The binder, an 89-residue minibinder, covered a mostly helical surface of UPF0122 protein SAMN03080599_00466 from Acidaminobacter. Exposed isoleucine and leucine side chains lay there among acidic residues, beside a patch formed by the C-terminal helices.

Target sequence: MFDKKIKLGTMFEFYGQLLTEKQQEILEDYCILDLSFGEISEELGISRQAVYDTIKRAEKQLDQYEDKLGMAARFEQREKAIRHLVDGMREIDVKISEEAEASELHERISELIREASDILE

Starting binder: SSDEIYQQALRIANFAQRKLADDEEMQAGLEEFIAQLKAAKDKYGEIDADKLDEAIENFIEFLEKRLAETDDEKLKRLLKKLIKGFKNN

Computed backbone of the complex, before any changes:
């Protein structure tokens, strides 16, 4: 189960550019830089309640975007599928690395693992 | 976990790249940092925790050096926030 703050950060990564500049600044400090409400309040010269209210409104907007577009859910499904493939190729690569005659297969599997792992980033 | 630290470090680096797009020295330092992060990951996607910690420590030192060198108050504030972000992880 995802932590609420981690979910917010994920939604912000996909949709943050659709928020106002003020909302973006507060969410960057909160989700990316992991600053406390008090630290954000001091940095921006606004109350802790204003920080909280801004984050809550942004969270609702980001959830609405995900409800309509589903980009984060689709990305997660793709990542999961590719990770499953990498795990399978890793098991095969371990087995063929035990055989001297399998050097070409090892190189090919290693290349496929690298390509799949690049997609996961 | 090491994976969570890696992902967060990459998020902070990407954020810094956007905020400092016109600062060539910062871009070069960020590119080196990202390369060191990726080098901590093997072909199976597993993360070498020692290499990860070293990459982050090297980048914090880079940020602290830039913080000590600059007179730009906006850049100072951003650098302090970046350093805090890495230390909070």

All structures and binding outcomes below were computed, not measured. Each variant was built on, and compared with, the best design so far, the incumbent. Edits always refer to binder residues.

## Variant 1

Q8H and F15L altered helix 1, where Q8 hydrogen-bonded to the target's I32 backbone and F15 rested against target E28, I32 and L33. The predicted effect on binding was an improvement, and both edits were kept. The new residues preserved those contacts, leaving the gain unexplained.

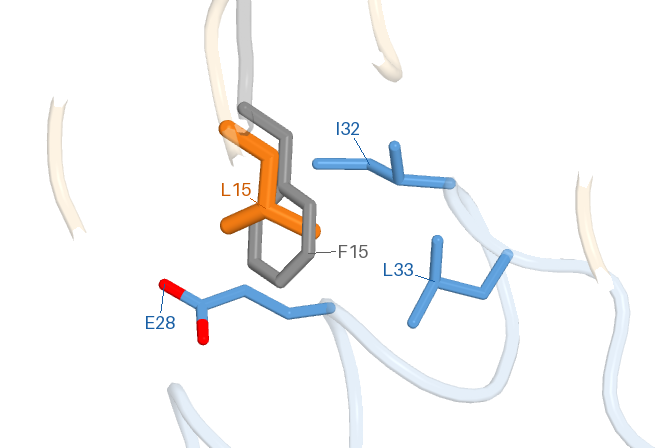
F15L near target E28, I32 and L33, with the old side chain gray, the new one orange and target residues blue. Here and below, any dashes link polar atoms that lie close in one sampled model; only those that persist from model to model count as bonds in the text.

## Variant 2

K19M removed a salt bridge to target E28. K81R replaced a helix 4 lysine that paired with target D29 and lay against L33 and E43. Together they made predicted binding much weaker. M19 found no stable partner; R81 bridged target D29 and E43 but left L33. Binder K84 also lost target E39, so forfeited charge pairs may have contributed.

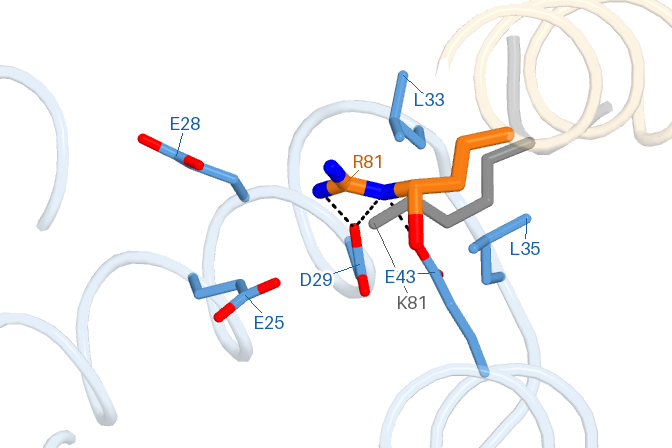
K81R near target D29, L33 and E43.

## Variant 3

Y44T replaced a loop tyrosine touching target R90, D93 and I113, while K81I removed the lysine paired with target D29. The complex was predicted to bind less tightly than the incumbent. T44 made no lasting contact, I81 touched only target L35, and several helix 1 contacts disappeared. Isoleucine's inability to pair with carboxylates plausibly mattered.

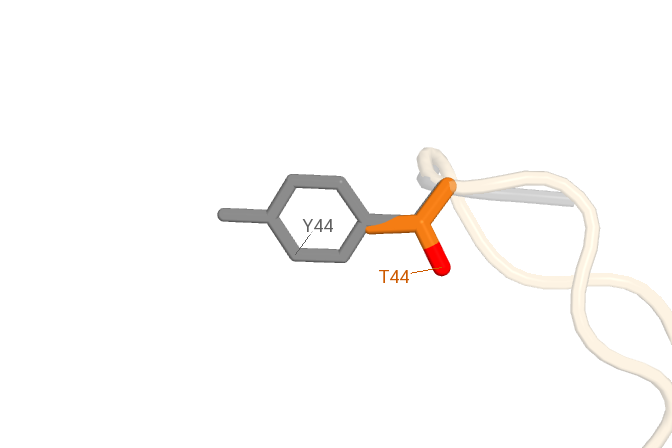
Y44T, with the old binder laid onto the new pose and no target residue close enough to draw.

## Variant 4

K43M and E46M changed loop residues that touched target S110 and formed a salt bridge with target R90, respectively. The predicted effect was roughly neutral, and the incumbent stayed. M43 grazed target S110 and R114, and M46 had no steady partner, suggesting the bridge was dispensable.

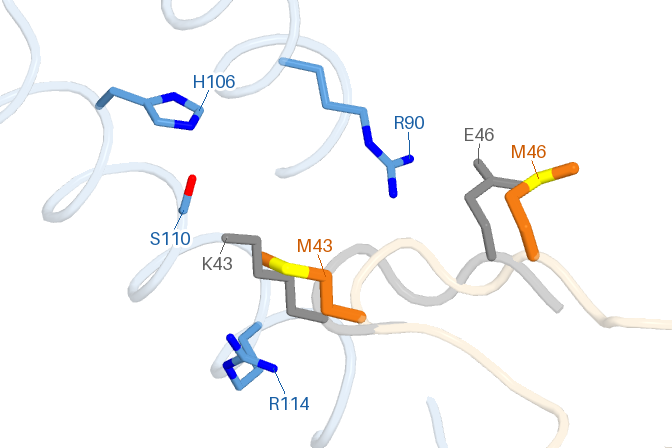
K43M and E46M near target R90, S110 and R114.

## Variant 5

H8Y, L10R, I12F and G85I came together. H8 had bonded to the target's I32 backbone, I12 had contacted target I32 and L33, G85 had grazed L33, and L10 had no steady partner. Modelled binding became much weaker. Y8 kept the bond, R10 paired with target E13, and F12 and I85 met L33, but the pose shifted and binder K81 lost target D29. Added bulk may have displaced the binder.

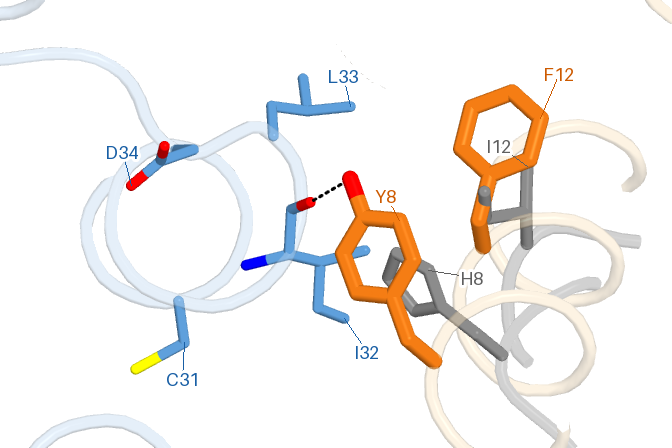
H8Y and I12F near target I32 and L33.

## Variant 6

R11N, E46W, K81V and K84N removed salt bridges to target E13, R90, D29 and E39, respectively. The complex was predicted to bind far less tightly. No reliable pose emerged, possibly because so much charge pairing vanished at once.

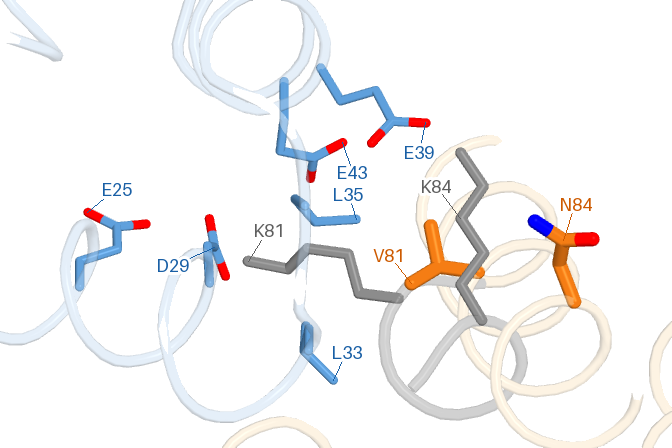
K81V and K84N near target D29, L35, E39 and E43.

## Variant 7

L15E and L82S replaced leucines, the first lying against target E28, I32 and L33, the second skimming L33. The computed effect on binding was a large reduction, with the binder's placement uncertain. Glutamate probably suited neither the hydrophobic patch nor target E28, and serine may have loosened the binder's core.

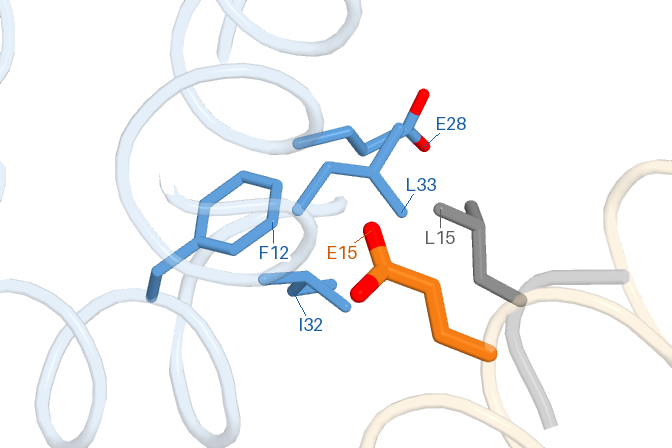
L15E near target E28, I32 and L33, with the variant laid onto the earlier design's pose.

## Variant 8

Y6N, L15F, K43E and Y44D changed residues contacting, respectively, target E121, the I32/L33 patch, S110 and the R90/I113 patch. They weakened predicted binding. F15 retained leucine's partners, but N6, E43 and D44 of the binder made no steady contact. Reduced coverage of the target's C-terminal region was one possible cause.

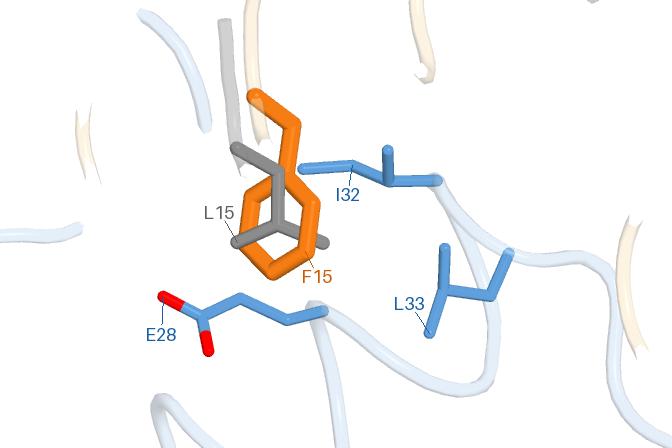
L15F near target E28, I32 and L33.

## Variant 9

L10F changed a residue without steady contacts, while L15F, K43R and K81R changed those meeting target I32/L33, S110 and D29. The complex was predicted to bind about as tightly as the incumbent, which was retained. F15 kept its partners, F10 and R43 had none, and R81 bridged target E28 and D29. Arginine could therefore be tolerated at 81, pointing to K19M or the combination in variant 2.

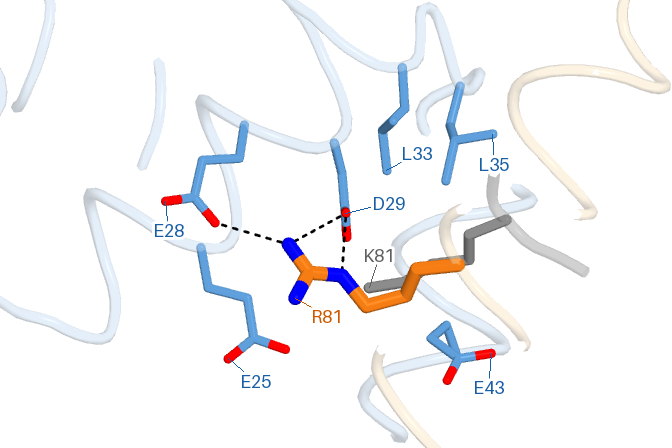
K81R near target E25, E28, D29 and E43.

## Variant 10

L10H, I12Y, K43M and R77K were combined. I12 had contacted target I32 and L33, K43 had touched S110, R77 had grazed target E43, and L10 had no regular partner. The predicted effect was a large reduction in binding. Y12 and M43 gained hydrogen bonds, yet binder K84 and N88 lost target L35 and D34. As in variant 5, an aromatic ring at 12 may have been too bulky.

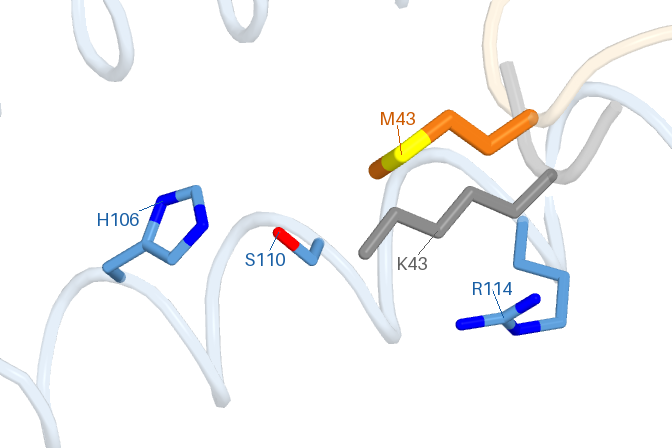
K43M near target H106, S110 and R114.

## Variant 11

R11L removed a salt bridge to target E13. K43L, L82M and K84R changed residues touching target S110, L33 (marginally) and L35/E39. The set strengthened predicted binding and was carried forward. L11 lay against target I6, G9 and E13, while binder R18 took over the bridge. L43 met target R114 and S117, and R84 kept E39 while bonding to the L33 and D34 backbone. Added nonpolar contact without sacrificing those charge pairs probably helped.

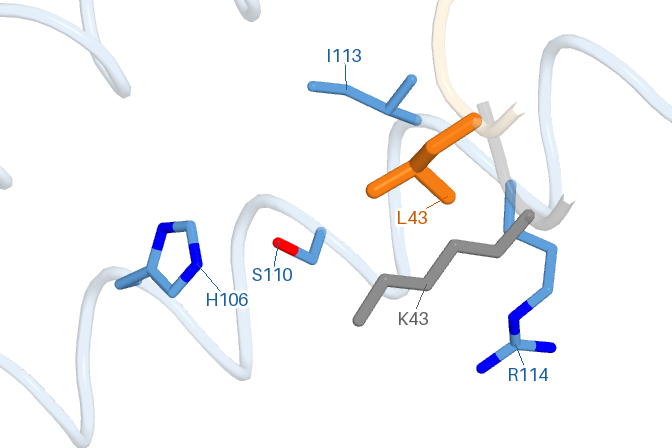
K43L near target S110, I113 and R114.

## Variant 12

L15F changed the leucine on target E28, I32 and L33, and E46D shortened a residue that grazed target R90. The complex was predicted to bind less tightly. Both positions kept their partners, but binder E4 lost target I6 and binder R18 lost E13. The larger ring may have nudged helix 1.

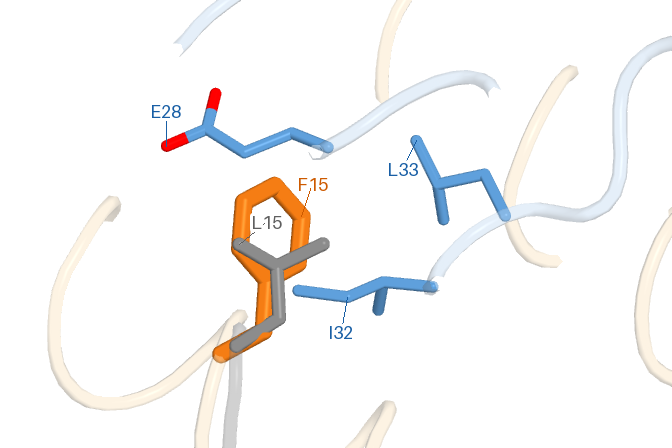
L15F near target E28, I32 and L33.

## Variant 13

E4I and L11W replaced residues touching target F2/I6 and I6/G9/E13, while L10Y and E46F changed positions with little or no contact. The modelled effect was about neutral, so none was kept. I4 touched target I6, and W11 spread across G9, T10, E13 and I32, but binder R18 lost its E13 bridge. Gains and losses may have cancelled.

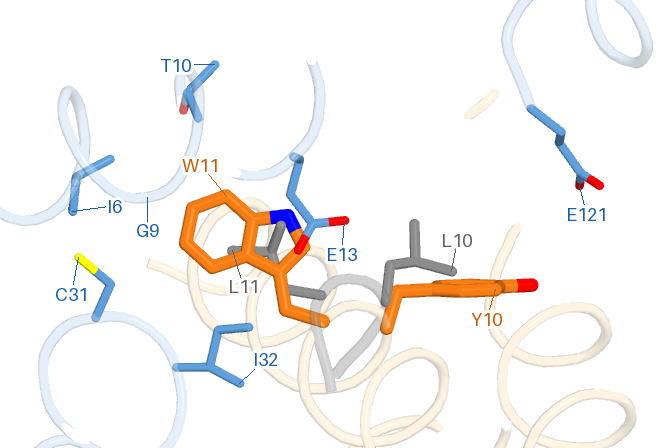
L11W and L10Y near target G9, T10, E13 and I32.

## Variant 14

L11Q replaced the leucine on target I6, G9 and E13, and K41Y a loop lysine without steady contacts. They made predicted binding weaker. Y41 found no partner, Q11 touched only target E13, and neighbouring helix 1 contacts lapsed. Glutamine likely covered this partly nonpolar spot less well.

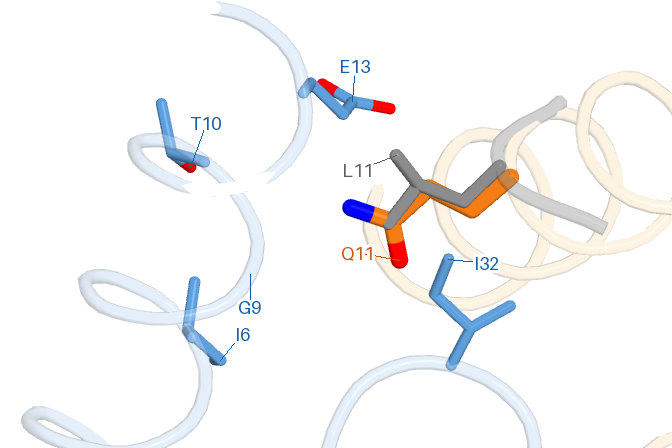
L11Q near target I6, G9 and E13.

## Variant 15

E4R, L15F, E46M and R84E altered residues touching target F2/I6, I32/L33, R90 (faintly) and E39. The complex was expected to bind less tightly. R4 kept target F2, F15 kept its partners, and M46 had none. E84 faced target E39 with like charge, so repulsion probably contributed.

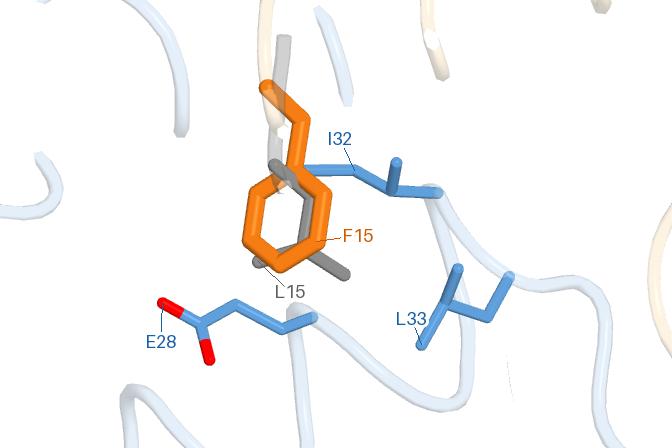
L15F near target E28, I32 and L33.

## Variant 16

H8I replaced the histidine touching target F2 and the I32 backbone. K81Y replaced the lysine that bridged target D29 and E43 and lay over L33 and L35. The predicted effect was a large reduction in binding, and no trustworthy pose remained. Isoleucine could not supply a side-chain hydrogen bond, nor tyrosine a positive charge, and either might have mattered.

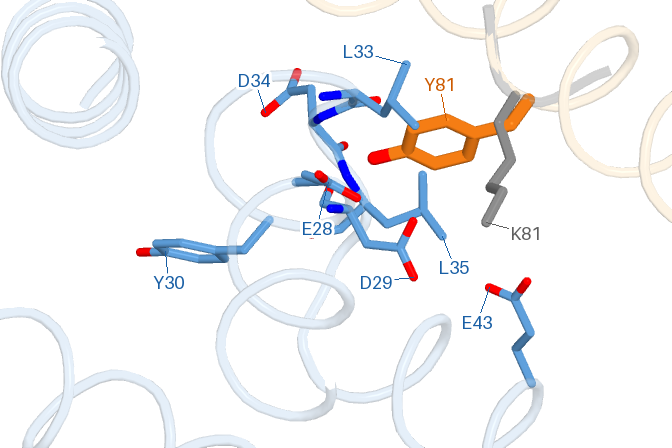
K81Y near target D29, L33, L35 and E43, with the variant laid onto the earlier design's pose.

## Variant 17

Q7I, K38E, Y44S and E46R changed residues that, respectively, grazed target I6, touched E121, lay on R90 and I113, and grazed R90. They made predicted binding stronger and were kept. I7 settled against target I6, S44 bonded through backbone to target R83, and binder N14 gained a bond to E13. R46 had no steady partner, and E38 sat unfavourably near target E121. Extra helix 1 contact may have helped, although no edit was isolated.

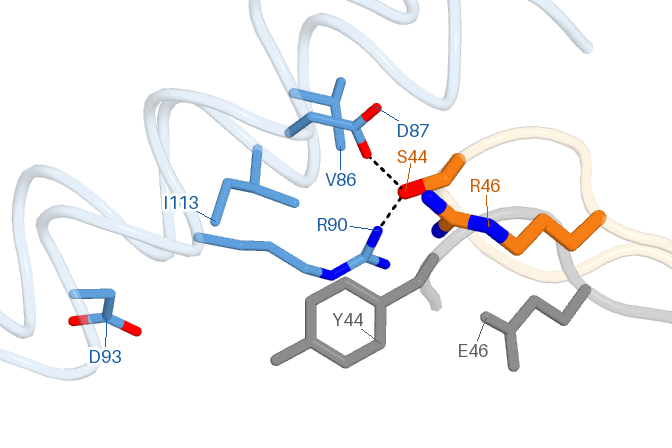
Y44S and E46R near target D87, R90 and I113.

## The resulting design

Variant 17 was the best overall, with a confidently modelled interface and predicted binding far stronger than the starting design's.

Final binder: SSDEIYIHALLIANLAQRKLADDEEMQAGLEEFIAQLEAAKDLSGRIDADKLDEAIENFIEFLEKRLAETDDEKLKRLLKKMIRGFKNN

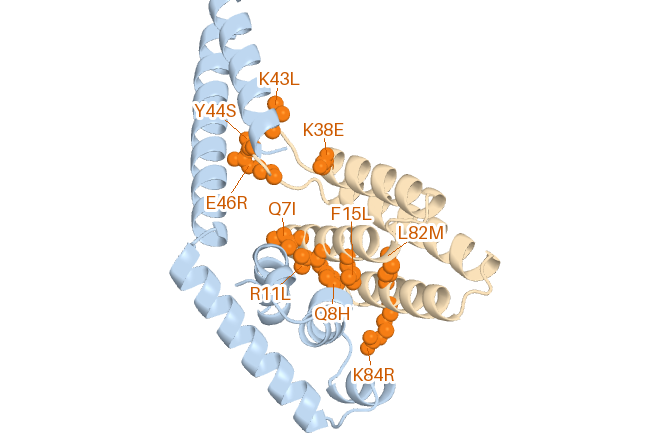
The final complex, with the target pale blue, the binder pale orange and side chains that differ from the start as orange spheres.

## What the target favored

Because edits always came in groups, these preferences were inferred. On helix 1, the predictions favored a hydrogen-bond donor at 8 for the target's I32 backbone, leucine at 15 against target I32 and L33, and nonpolar side chains at 7 and 11 near target I6 and G9. Binder R18 and K19 supplied positive charge for target E13 and E28.

On helix 4, they favored long, positive side chains: lysine at 81 for target D29 and E43, and arginine at 84 for E39. The loop was more permissive, with binder L43 finally covering target R90 and I113, and neither Y44 nor E46 proving essential.

The predictions argued against uncharged residues at 81, acids at 15 or 84, aromatics at 12, and neutral polar residues at 11. Phenylalanine at 15 never appeared in a variant that beat its incumbent.